# Side-chain preferences of a nanobody against a Sporosarcina DnaJ homologue subfamily C member 28 conserved domain-containing protein

The target sequence, which may be one domain of this protein, is: MENLKGFGKPLPKEYFSGDTFQHFQRIAKDAGYKPHWLKLQHEIFALVQKIDEDSLNEERAELEKRVETVNEKIAEHNKHCPPPMLKGRISLETLDRAKEIWK

The starting nanobody (VHH) is: DVQLQESGGGSVQAGGSLTLSCTASGLTSSPYVMGWYRQAPGKERELIATILNPRVIDYKDSVQGRFIITRDNTGDNTKSTVTLQMNRLKPEDTAVYYCNTANLDTFLQTWGQGTRVTVSS

This is the structural model for those sequences.
């Protein structure tokens, strides 16, 4: 037993990464479980899409208020998410990129 | 903090069986996936079996039908024991086997110290 490298010592703690990330997301999905930060990600994505859809028919001042509300949710998402899932704030000038990032 | 205690490794002839056990303590109210990885010399650590509950179990193709993972939760939600029954063992199953927990809320994983399994021809 003593002749094995690393035997008797736990491996370091680590966040999911790469292939393990997708595997554990699939397990959670199969169980019908969604973490709070992932619920927020989906909510943020939906709000970004809606702001983009409405951008032709609403005044900029109203759209900016909605963007600020989304950015408040982004701050909450970033408080709860694993570090690899941190994502940036949005603006009206970056909606196309935001739709890709928050998808 | 989660603590893992592994047992059950050893040496066996090809075609034989072994049972690995792992007890986790310090679990929170989050859902935890428990499972087993293995690492052969010179190879990358690979996921071989996971269990969240009896209805959510996954196996790597190379062990499906030969390995059986089960999980027993006591009335104490801070502890859980996972077992890996390994049947019809092959020399290519020789590896260090690591117990793993994965917190589905935080995505943090915790690893055991490893248990050596040697399968002789």
């Amino acid at each position: 037993m003593e002749n094995l490298k690393g035997f008797g010592k736990p491996l370091p703690k680590e966040y999911f990464s790469g292939d393990t990330f997708q595997h554990f997301q699939r397990i959670a999905k199969d169980a019908g479980y969604k973490p709070h930060w992932l619920k927020l990600q989906h909510e943020i994505f939906a709000l970004v899409q809606k702001i983009d859809e409405d951008s032709l028919n609403e005044e900029r001042a109203e759209l900016e208020k909605r963007v600020e509300t989304v950015n408040e949710k982004i701050a909450e998402h970033n408080k709860h998410c694993p570090p690899p899932m941190l994502k940036g704030r949005i603006s009206l000038e970056t909606l196309d990129r935001a739709k890709e990032i928050w998808k | 903090d989660v603590q893992l205690q592994e047992s059950g490794g050893g040496s066996v002839q090809a075609g034989g069986s072994l049972t690995l056990s792992c007890t986790a303590s310090g679990l929170t109210s989050s859902p935890y996936v428990m499972g087993w990885y293995r690492q052969a010399p010179g190879k990358e650590r690979e996921l071989i079996a996971t269990i969240l509950n009896p209805r959510v179990i996954d196996y790597k193709d190379s062990v499906q039908g030969r390995f059986i993972i089960t999980r027993d939760n006591t009335g104490d939600n801070t502890k859980s024991t996972v077992t890996l029954q390994m049947n019809r063992l092959k020399p290519e199953d020789t590896a260090v086997y690591y117990c793993n927990t994965a917190n589905l809320d935080t995505f943090l994983q915790t690893w055991g110290q490893g248990t050596r399994v040697t399968v002789s021809s």

The target site centres on a helix bearing Phe21, Phe24, Ile27 and Ala31. A loop including Lys13, Glu14, Tyr15 and Phe16 precedes it, while Tyr33, Trp37, Pro82 and Met85 extend the largely hydrophobic surface. The nanobody's CDR3 forms backbone hydrogen bonds with this loop, and CDR1 and CDR2 lie against the helix.

All structures and outcomes here are model predictions rather than experimental findings. Residues are numbered sequentially along each chain, without an antibody scheme, and every mutation is in the binder.

## 1. Position 33

Mutating valine 33 to phenylalanine in CDR1 is expected to reduce affinity. Val33 rests against target Phe24 and Ile27, whereas the candidate cannot be placed reliably on the target. An aromatic ring may be too bulky for this space. The starting design remains the running best.

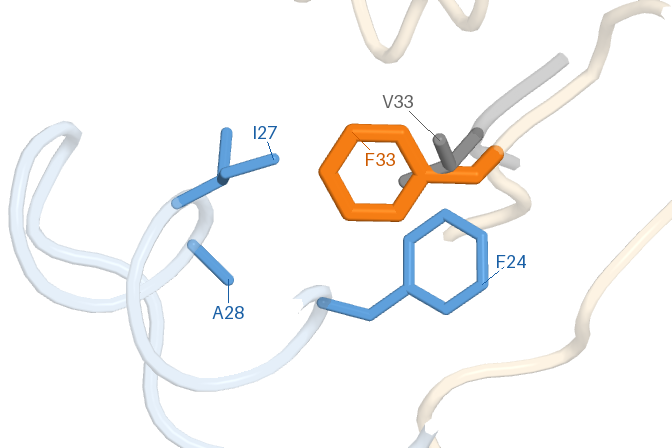
Valine 33 to phenylalanine, with the old side chain gray, the new one orange, and target Phe24, Ile27 and Ala28 blue. In every panel, a dashed line is a polar contact in that particular model; the text goes by what most predictions agree on, which may be fewer bonds.

## 2. Position 104

In CDR3, leucine 104 to phenylalanine is expected to reduce affinity and is not kept. Leu104 sits among target Phe16, Ala28 and Tyr33. No dependable binding arrangement emerges for the candidate, perhaps because a rigid ring adapts less readily to these neighbours.

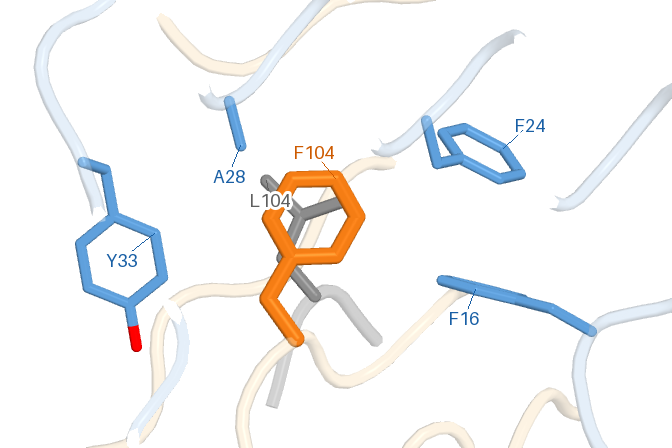
Leucine 104 to phenylalanine, with target Phe16, Phe24, Ala28 and Tyr33.

## 3. Positions 56, 107 and 109

This candidate combines valine 56 to phenylalanine in CDR2 with phenylalanine 107 to isoleucine and glutamine 109 to serine in CDR3, and is expected to enhance affinity greatly. It becomes the running best.

Phe56 reaches target Asp30 as well as Ala31. Ile107 keeps the contacts with target Phe16, Phe21 and Pro82, and exchanges Trp37 for Tyr15 and Met85. Ser109 gives up glutamine's packing against target Glu14 and Phe16. Both CDR3 positions retain their backbone hydrogen bonds, 107 to target Phe16 and 109 to Glu14. The smaller side chains may let the paired loops settle together, although this candidate alone cannot apportion the benefit.

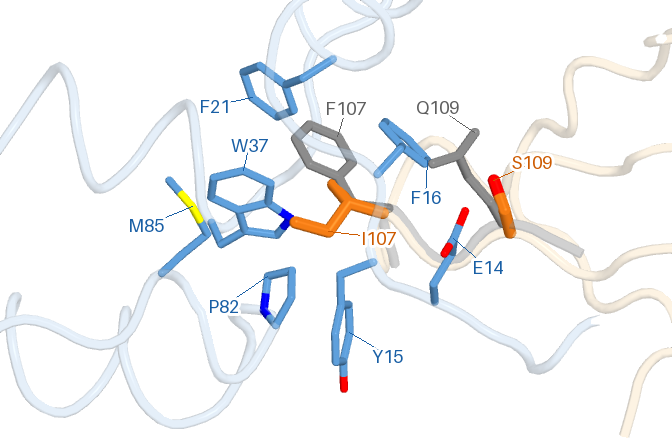
Phenylalanine 107 to isoleucine and glutamine 109 to serine, with target Glu14, Tyr15, Phe16, Phe21 and Met85.

## 4. Position 56

Reverting phenylalanine 56 to valine is expected to leave affinity essentially unchanged. Contact with target Asp30 disappears, while that with Ala31 persists. The preceding gain therefore probably comes from the CDR3 mutations. The running best retains Phe56.

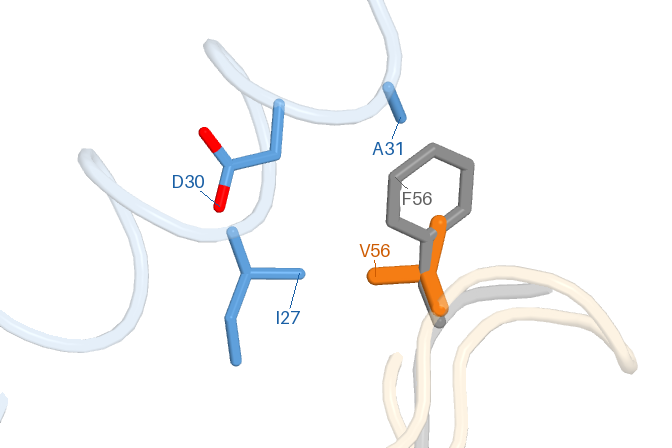
Phenylalanine 56 to valine, beside target Ile27, Asp30 and Ala31.

## 5. Positions 31, 106 and 110

Together, proline 31 to isoleucine in CDR1 and threonine 106 to leucine and threonine 110 to isoleucine in CDR3 are expected to reduce affinity sharply. In the running best, Pro31 meets target Tyr33, Thr106 grazes target Tyr15 and Pro82, and Thr110 lies against target Lys13. The more hydrophobic candidate has no reliable placement to reveal the cause, and is discarded.

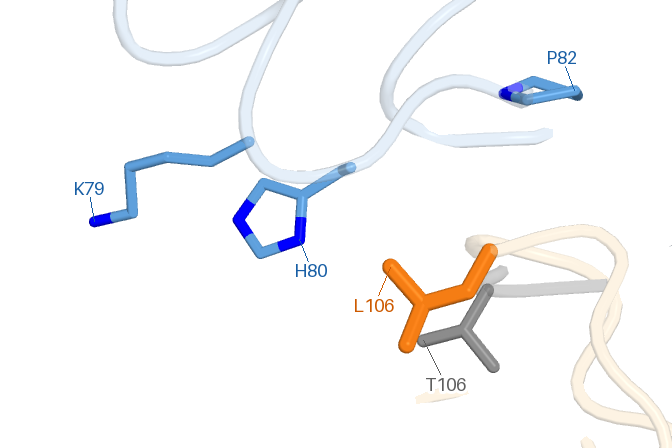
Threonine 106 to leucine, near target Lys79, His80 and Pro82.

## 6. Positions 31, 56 and 103

With proline 31 to glutamate, phenylalanine 56 to threonine and asparagine 103 to tyrosine, one in each CDR, a large reduction in affinity is expected. The original residues touch target Tyr33, Asp30 and Ala31, and, lightly, Phe16. The new contacts cannot be assigned with confidence. Losing proline might loosen CDR1, but its effect is not isolated, and none of the mutations is kept.

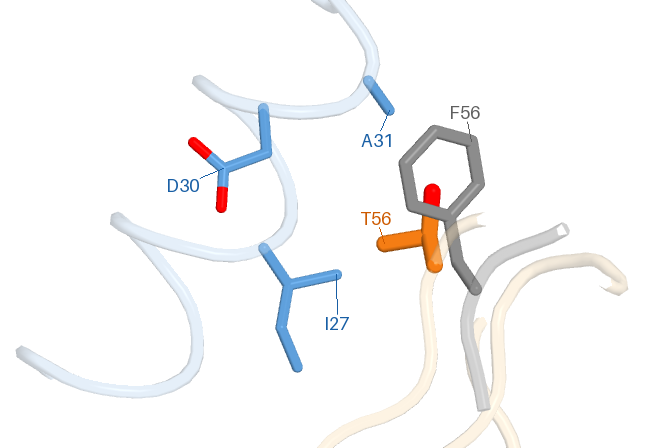
Phenylalanine 56 to threonine, with target Ile27, Asp30 and Ala31.

## 7. Positions 56, 103 and 105

Changing phenylalanine 56 to isoleucine, asparagine 103 to leucine and aspartate 105 to asparagine is expected to reduce affinity substantially, so the running best stands. Asp105 in CDR3 packs against and hydrogen-bonds to target Tyr33, and makes a backbone hydrogen bond with Trp37. A neutral amide could disturb this arrangement, although the candidate's structure is uncertain and the other mutations may contribute.

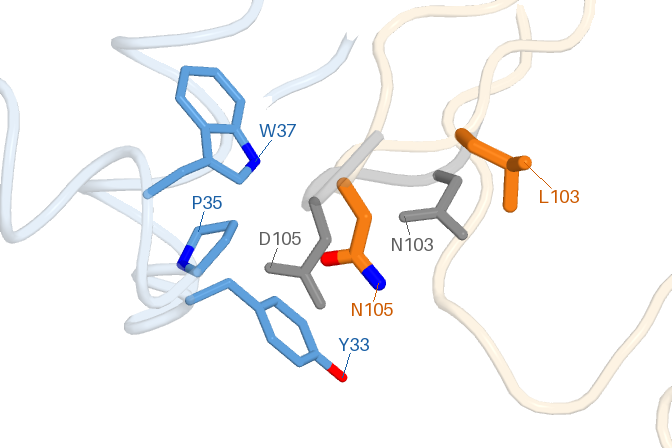
Aspartate 105 to asparagine and asparagine 103 to leucine, with target Tyr33, Pro35 and Trp37.

## 8. Positions 50, 56 and 105

The combination of threonine 50 to isoleucine, phenylalanine 56 to tryptophan and aspartate 105 to glutamate is expected to reduce affinity greatly and is dropped. Thr50 in CDR2 only brushes target His23, Phe24 and Ile27. All three side chains grow, and no convincing complex results. Crowding along the helix or a displaced hydrogen bond to target Tyr33 could be responsible.

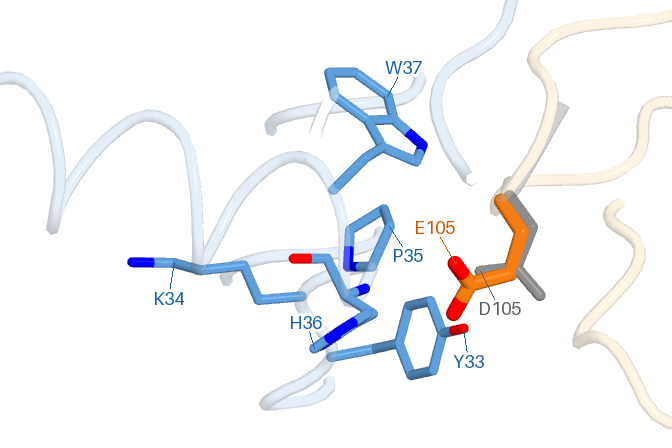
Aspartate 105 to glutamate, overlaid on the earlier design's pose, with target Tyr33 through Trp37.

## 9. Positions 31, 106 and 109

Here proline 31 to valine, threonine 106 to lysine and serine 109 to leucine are expected to reduce affinity steeply. Val31 and Lys106 keep their predecessors' contacts, and Leu109 adds packing against target Glu14, Phe16 and Phe24. Other contacts appear elsewhere, but binder Leu52 loses target Ile27 and binder Ile107 loses target Tyr15. Bulk at 109 may shift the interface, though the cause is not isolated. The candidate is set aside.

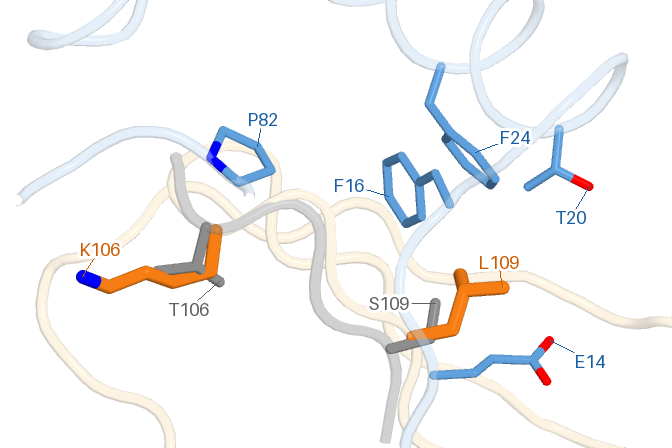
Serine 109 to leucine and threonine 106 to lysine, with target Glu14, Phe16, Phe24 and Pro82.

## 10. Position 52

For leucine 52 to phenylalanine in CDR2, expected affinity stays about the same. The ring preserves contact with target Ile27 and extends to Ala31, suggesting that this stretch of helix accommodates extra bulk without rewarding it. Leu52 stays.

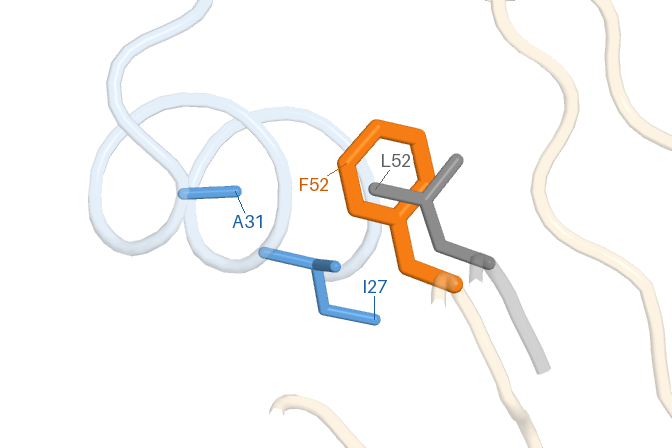
Leucine 52 to phenylalanine, beside target Ile27 and Ala31.

## 11. Position 33

Mutating valine 33 to isoleucine is expected to enhance affinity, and this candidate becomes the running best. Ile33 touches the same target residues, Phe24 and Ile27. Elsewhere, binder Val2 gains a backbone hydrogen bond to target Lys13, and binder Asp58 leaves target His23. One extra carbon plausibly fills the space better while preserving valine's branching and avoiding phenylalanine's bulk.

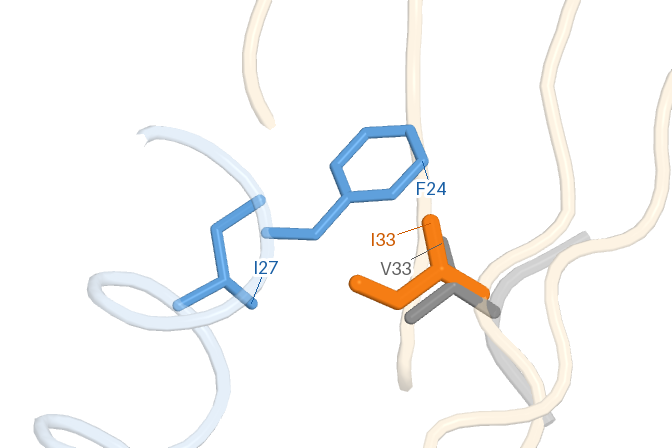
Valine 33 to isoleucine, with target Phe24 and Ile27.

## 12. Position 108

The CDR3 mutation leucine 108 to glycine is expected to reduce affinity severely and is rejected. Leu108 lies across target Lys13, Glu14 and Tyr15, and without it the nanobody has no well-defined placement. Glycine removes the packing side chain and may also make the paired backbone too flexible.

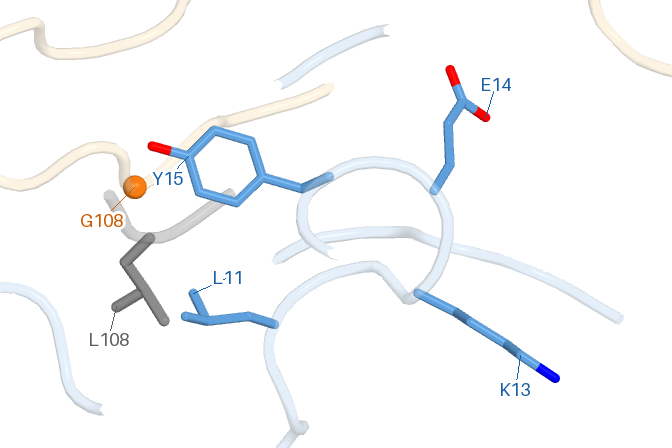
Leucine 108 to glycine, with target Leu11, Lys13, Glu14 and Tyr15.

## 13. Position 107

Reverting isoleucine 107 to phenylalanine is expected to reduce affinity greatly. In the running best, Ile107 contacts target Tyr15, Phe16, Phe21, Trp37, Pro82, Pro84 and Met85. Phenylalanine keeps the backbone hydrogen bond but loses Tyr15, Pro84 and Met85, and binder Val2 loses its bond to target Lys13. This single mutation supports a major role for Ile107, which is retained. Its branched shape apparently suits the pocket better than a flat ring.

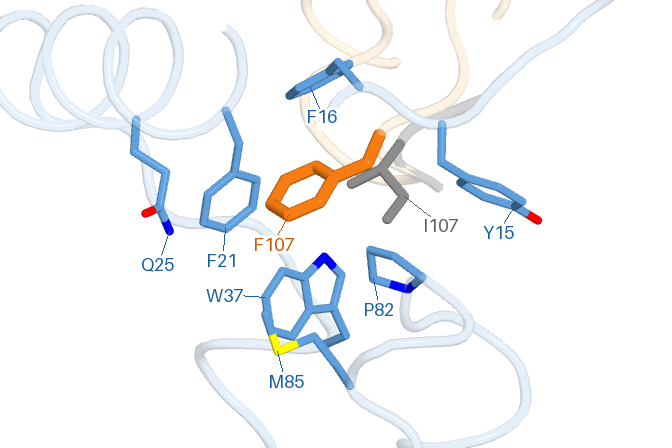
Isoleucine 107 to phenylalanine, among target Tyr15, Phe16, Phe21, Trp37, Pro82 and Met85.

## 14. Position 109

With serine 109 to threonine, a reduction in affinity is expected. Threonine keeps the backbone pairing with target Glu14, adds a hydrogen bond to that residue's backbone and touches target Phe16. However, the bond between binder Val2 and target Lys13 disappears. The local gains do not explain the outcome, though the added methyl group might alter how the loops sit together. Ser109 is retained.

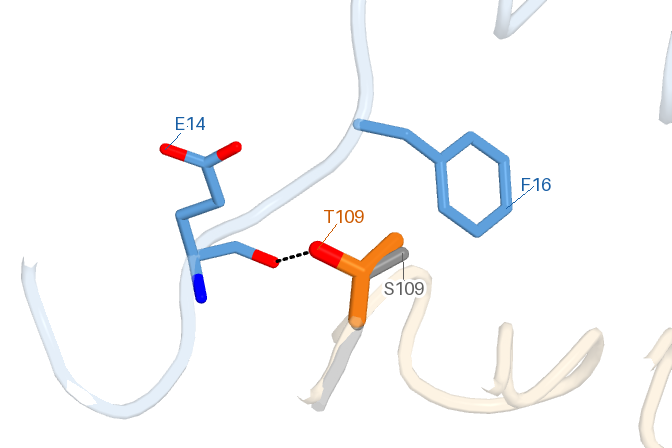
Serine 109 to threonine, beside target Glu14 and Phe16.

## 15. Positions 31, 56 and 109

Introducing proline 31 to lysine, phenylalanine 56 to isoleucine and serine 109 to isoleucine is expected to reduce affinity sharply. Positions 31 and 56 keep their partners, while Ile109 adds packing against target Glu14 and Phe16. Despite gains that include a salt bridge from binder Asp58 to target Arg26, Ile107 loses target Phe21 and Val2 loses target Lys13. This is consistent with a cost for bulk at 109, without proving it. The running best is unchanged.

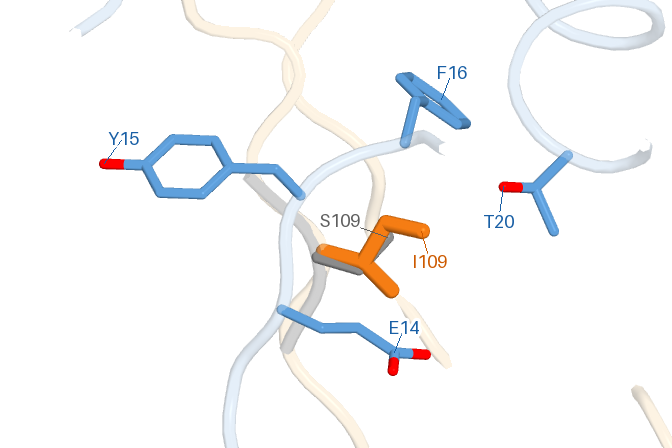
Serine 109 to isoleucine, with target Glu14, Tyr15, Phe16 and Thr20.

## 16. Positions 28, 33 and 56

This candidate carries threonine 28 to isoleucine, isoleucine 33 to leucine and phenylalanine 56 to isoleucine, and is expected to reduce affinity substantially. Position 28 in CDR1 makes no lasting contact in either form, and Ile56 trades target Asp30 for Ile27. Binder Leu33 and Ala102 both lose target Phe24, and Ile107 loses target Met85, while contacts form around target His23. Leucine's different branching may weaken packing on Phe24, but the mutations are not separated. None is carried forward.

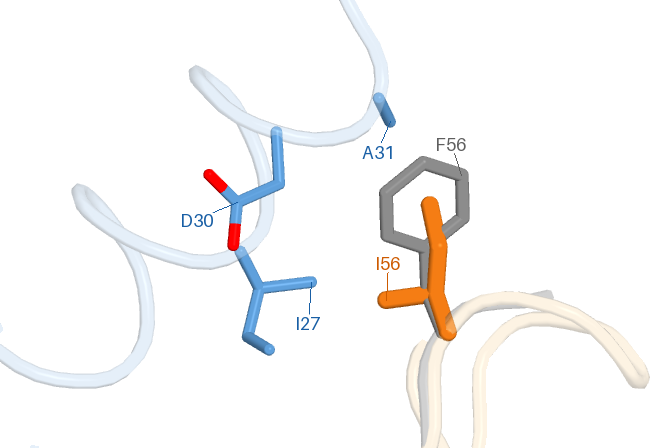
Phenylalanine 56 to isoleucine, near target Ile27, Asp30 and Ala31.

## 17. Position 104

Changing leucine 104 to histidine is expected to reduce affinity greatly. Leu104 now rests on target Tyr33, whereas the candidate yields no trustworthy complex. As with phenylalanine, a ring may fit poorly, and histidine's polarity could add a further cost. Leucine stays.

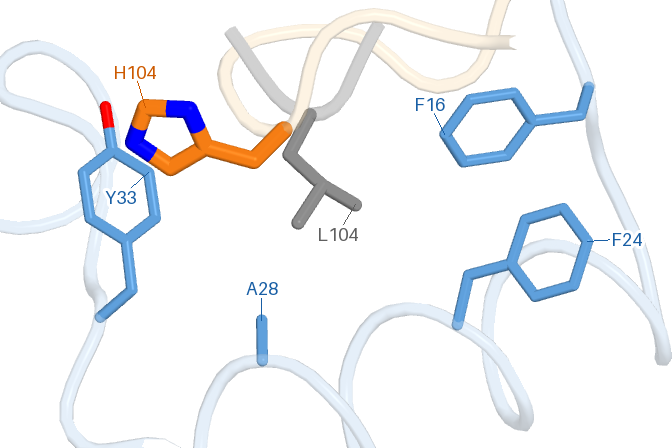
Leucine 104 to histidine, overlaid on the earlier design's pose, with target Phe16, Phe24, Ala28 and Tyr33.

## 18. Positions 50, 56 and 107

Jointly, threonine 50 to serine, phenylalanine 56 to leucine and isoleucine 107 to tyrosine are expected to reduce affinity and are not adopted. Ser50 replaces packing on target Phe24 with a hydrogen bond to His23, and Leu56 keeps the existing contacts. Tyr107 loses target Tyr15, Pro84 and Met85, just as phenylalanine does, making the ring a plausible cause.

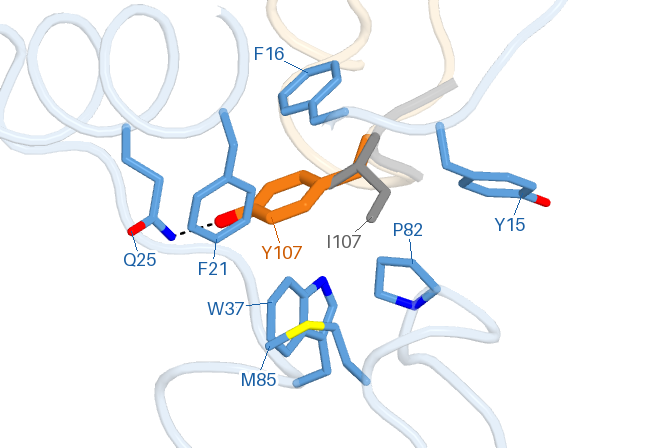
Isoleucine 107 to tyrosine, among target Tyr15, Phe16, Phe21, Trp37, Pro82 and Met85.

## The final design and what the target favours

The overall best is candidate 11: DVQLQESGGGSVQAGGSLTLSCTASGLTSSPYIMGWYRQAPGKERELIATILNPRFIDYKDSVQGRFIITRDNTGDNTKSTVTLQMNRLKPEDTAVYYCNTANLDTILSTWGQGTRVTVSS

It carries valine 33 to isoleucine, valine 56 to phenylalanine, phenylalanine 107 to isoleucine and glutamine 109 to serine. Together these are expected to enhance affinity greatly over the start, although the interface is predicted with only moderate confidence.

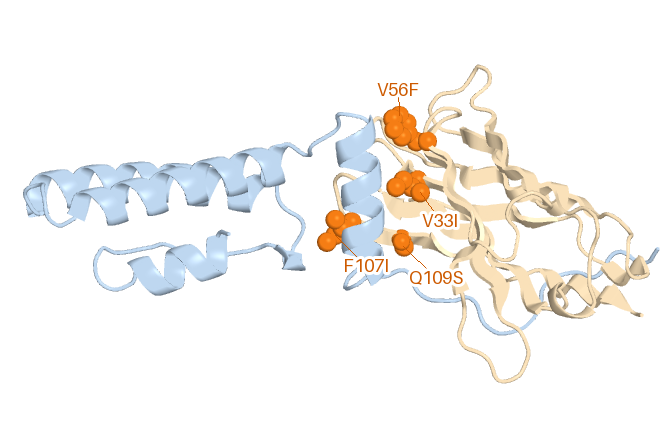
The final complex, with the target pale blue, the binder pale orange and the side chains that differ from the start as orange spheres.

The predictions favour a CDR3 that pairs its backbone with target Glu14 and Phe16 and presents aliphatic side chains: isoleucine at 107 in the hydrophobic pocket, leucine at 108 across the target loop, and leucine at 104 against target Tyr33. They prefer a small serine at 109, and isoleucine at binder position 33 against target Phe24 and Ile27. Positions 52 and 56 appear more permissive, each accepting phenylalanine or its original aliphatic residue.

The predictions disfavour rings at binder positions 33, 104 and 107, glycine at 108, and added bulk at 109, even when that bulk makes new contacts. Binder Pro31 and Asp105 are prudent to retain, although the evidence for both comes only from combined mutations.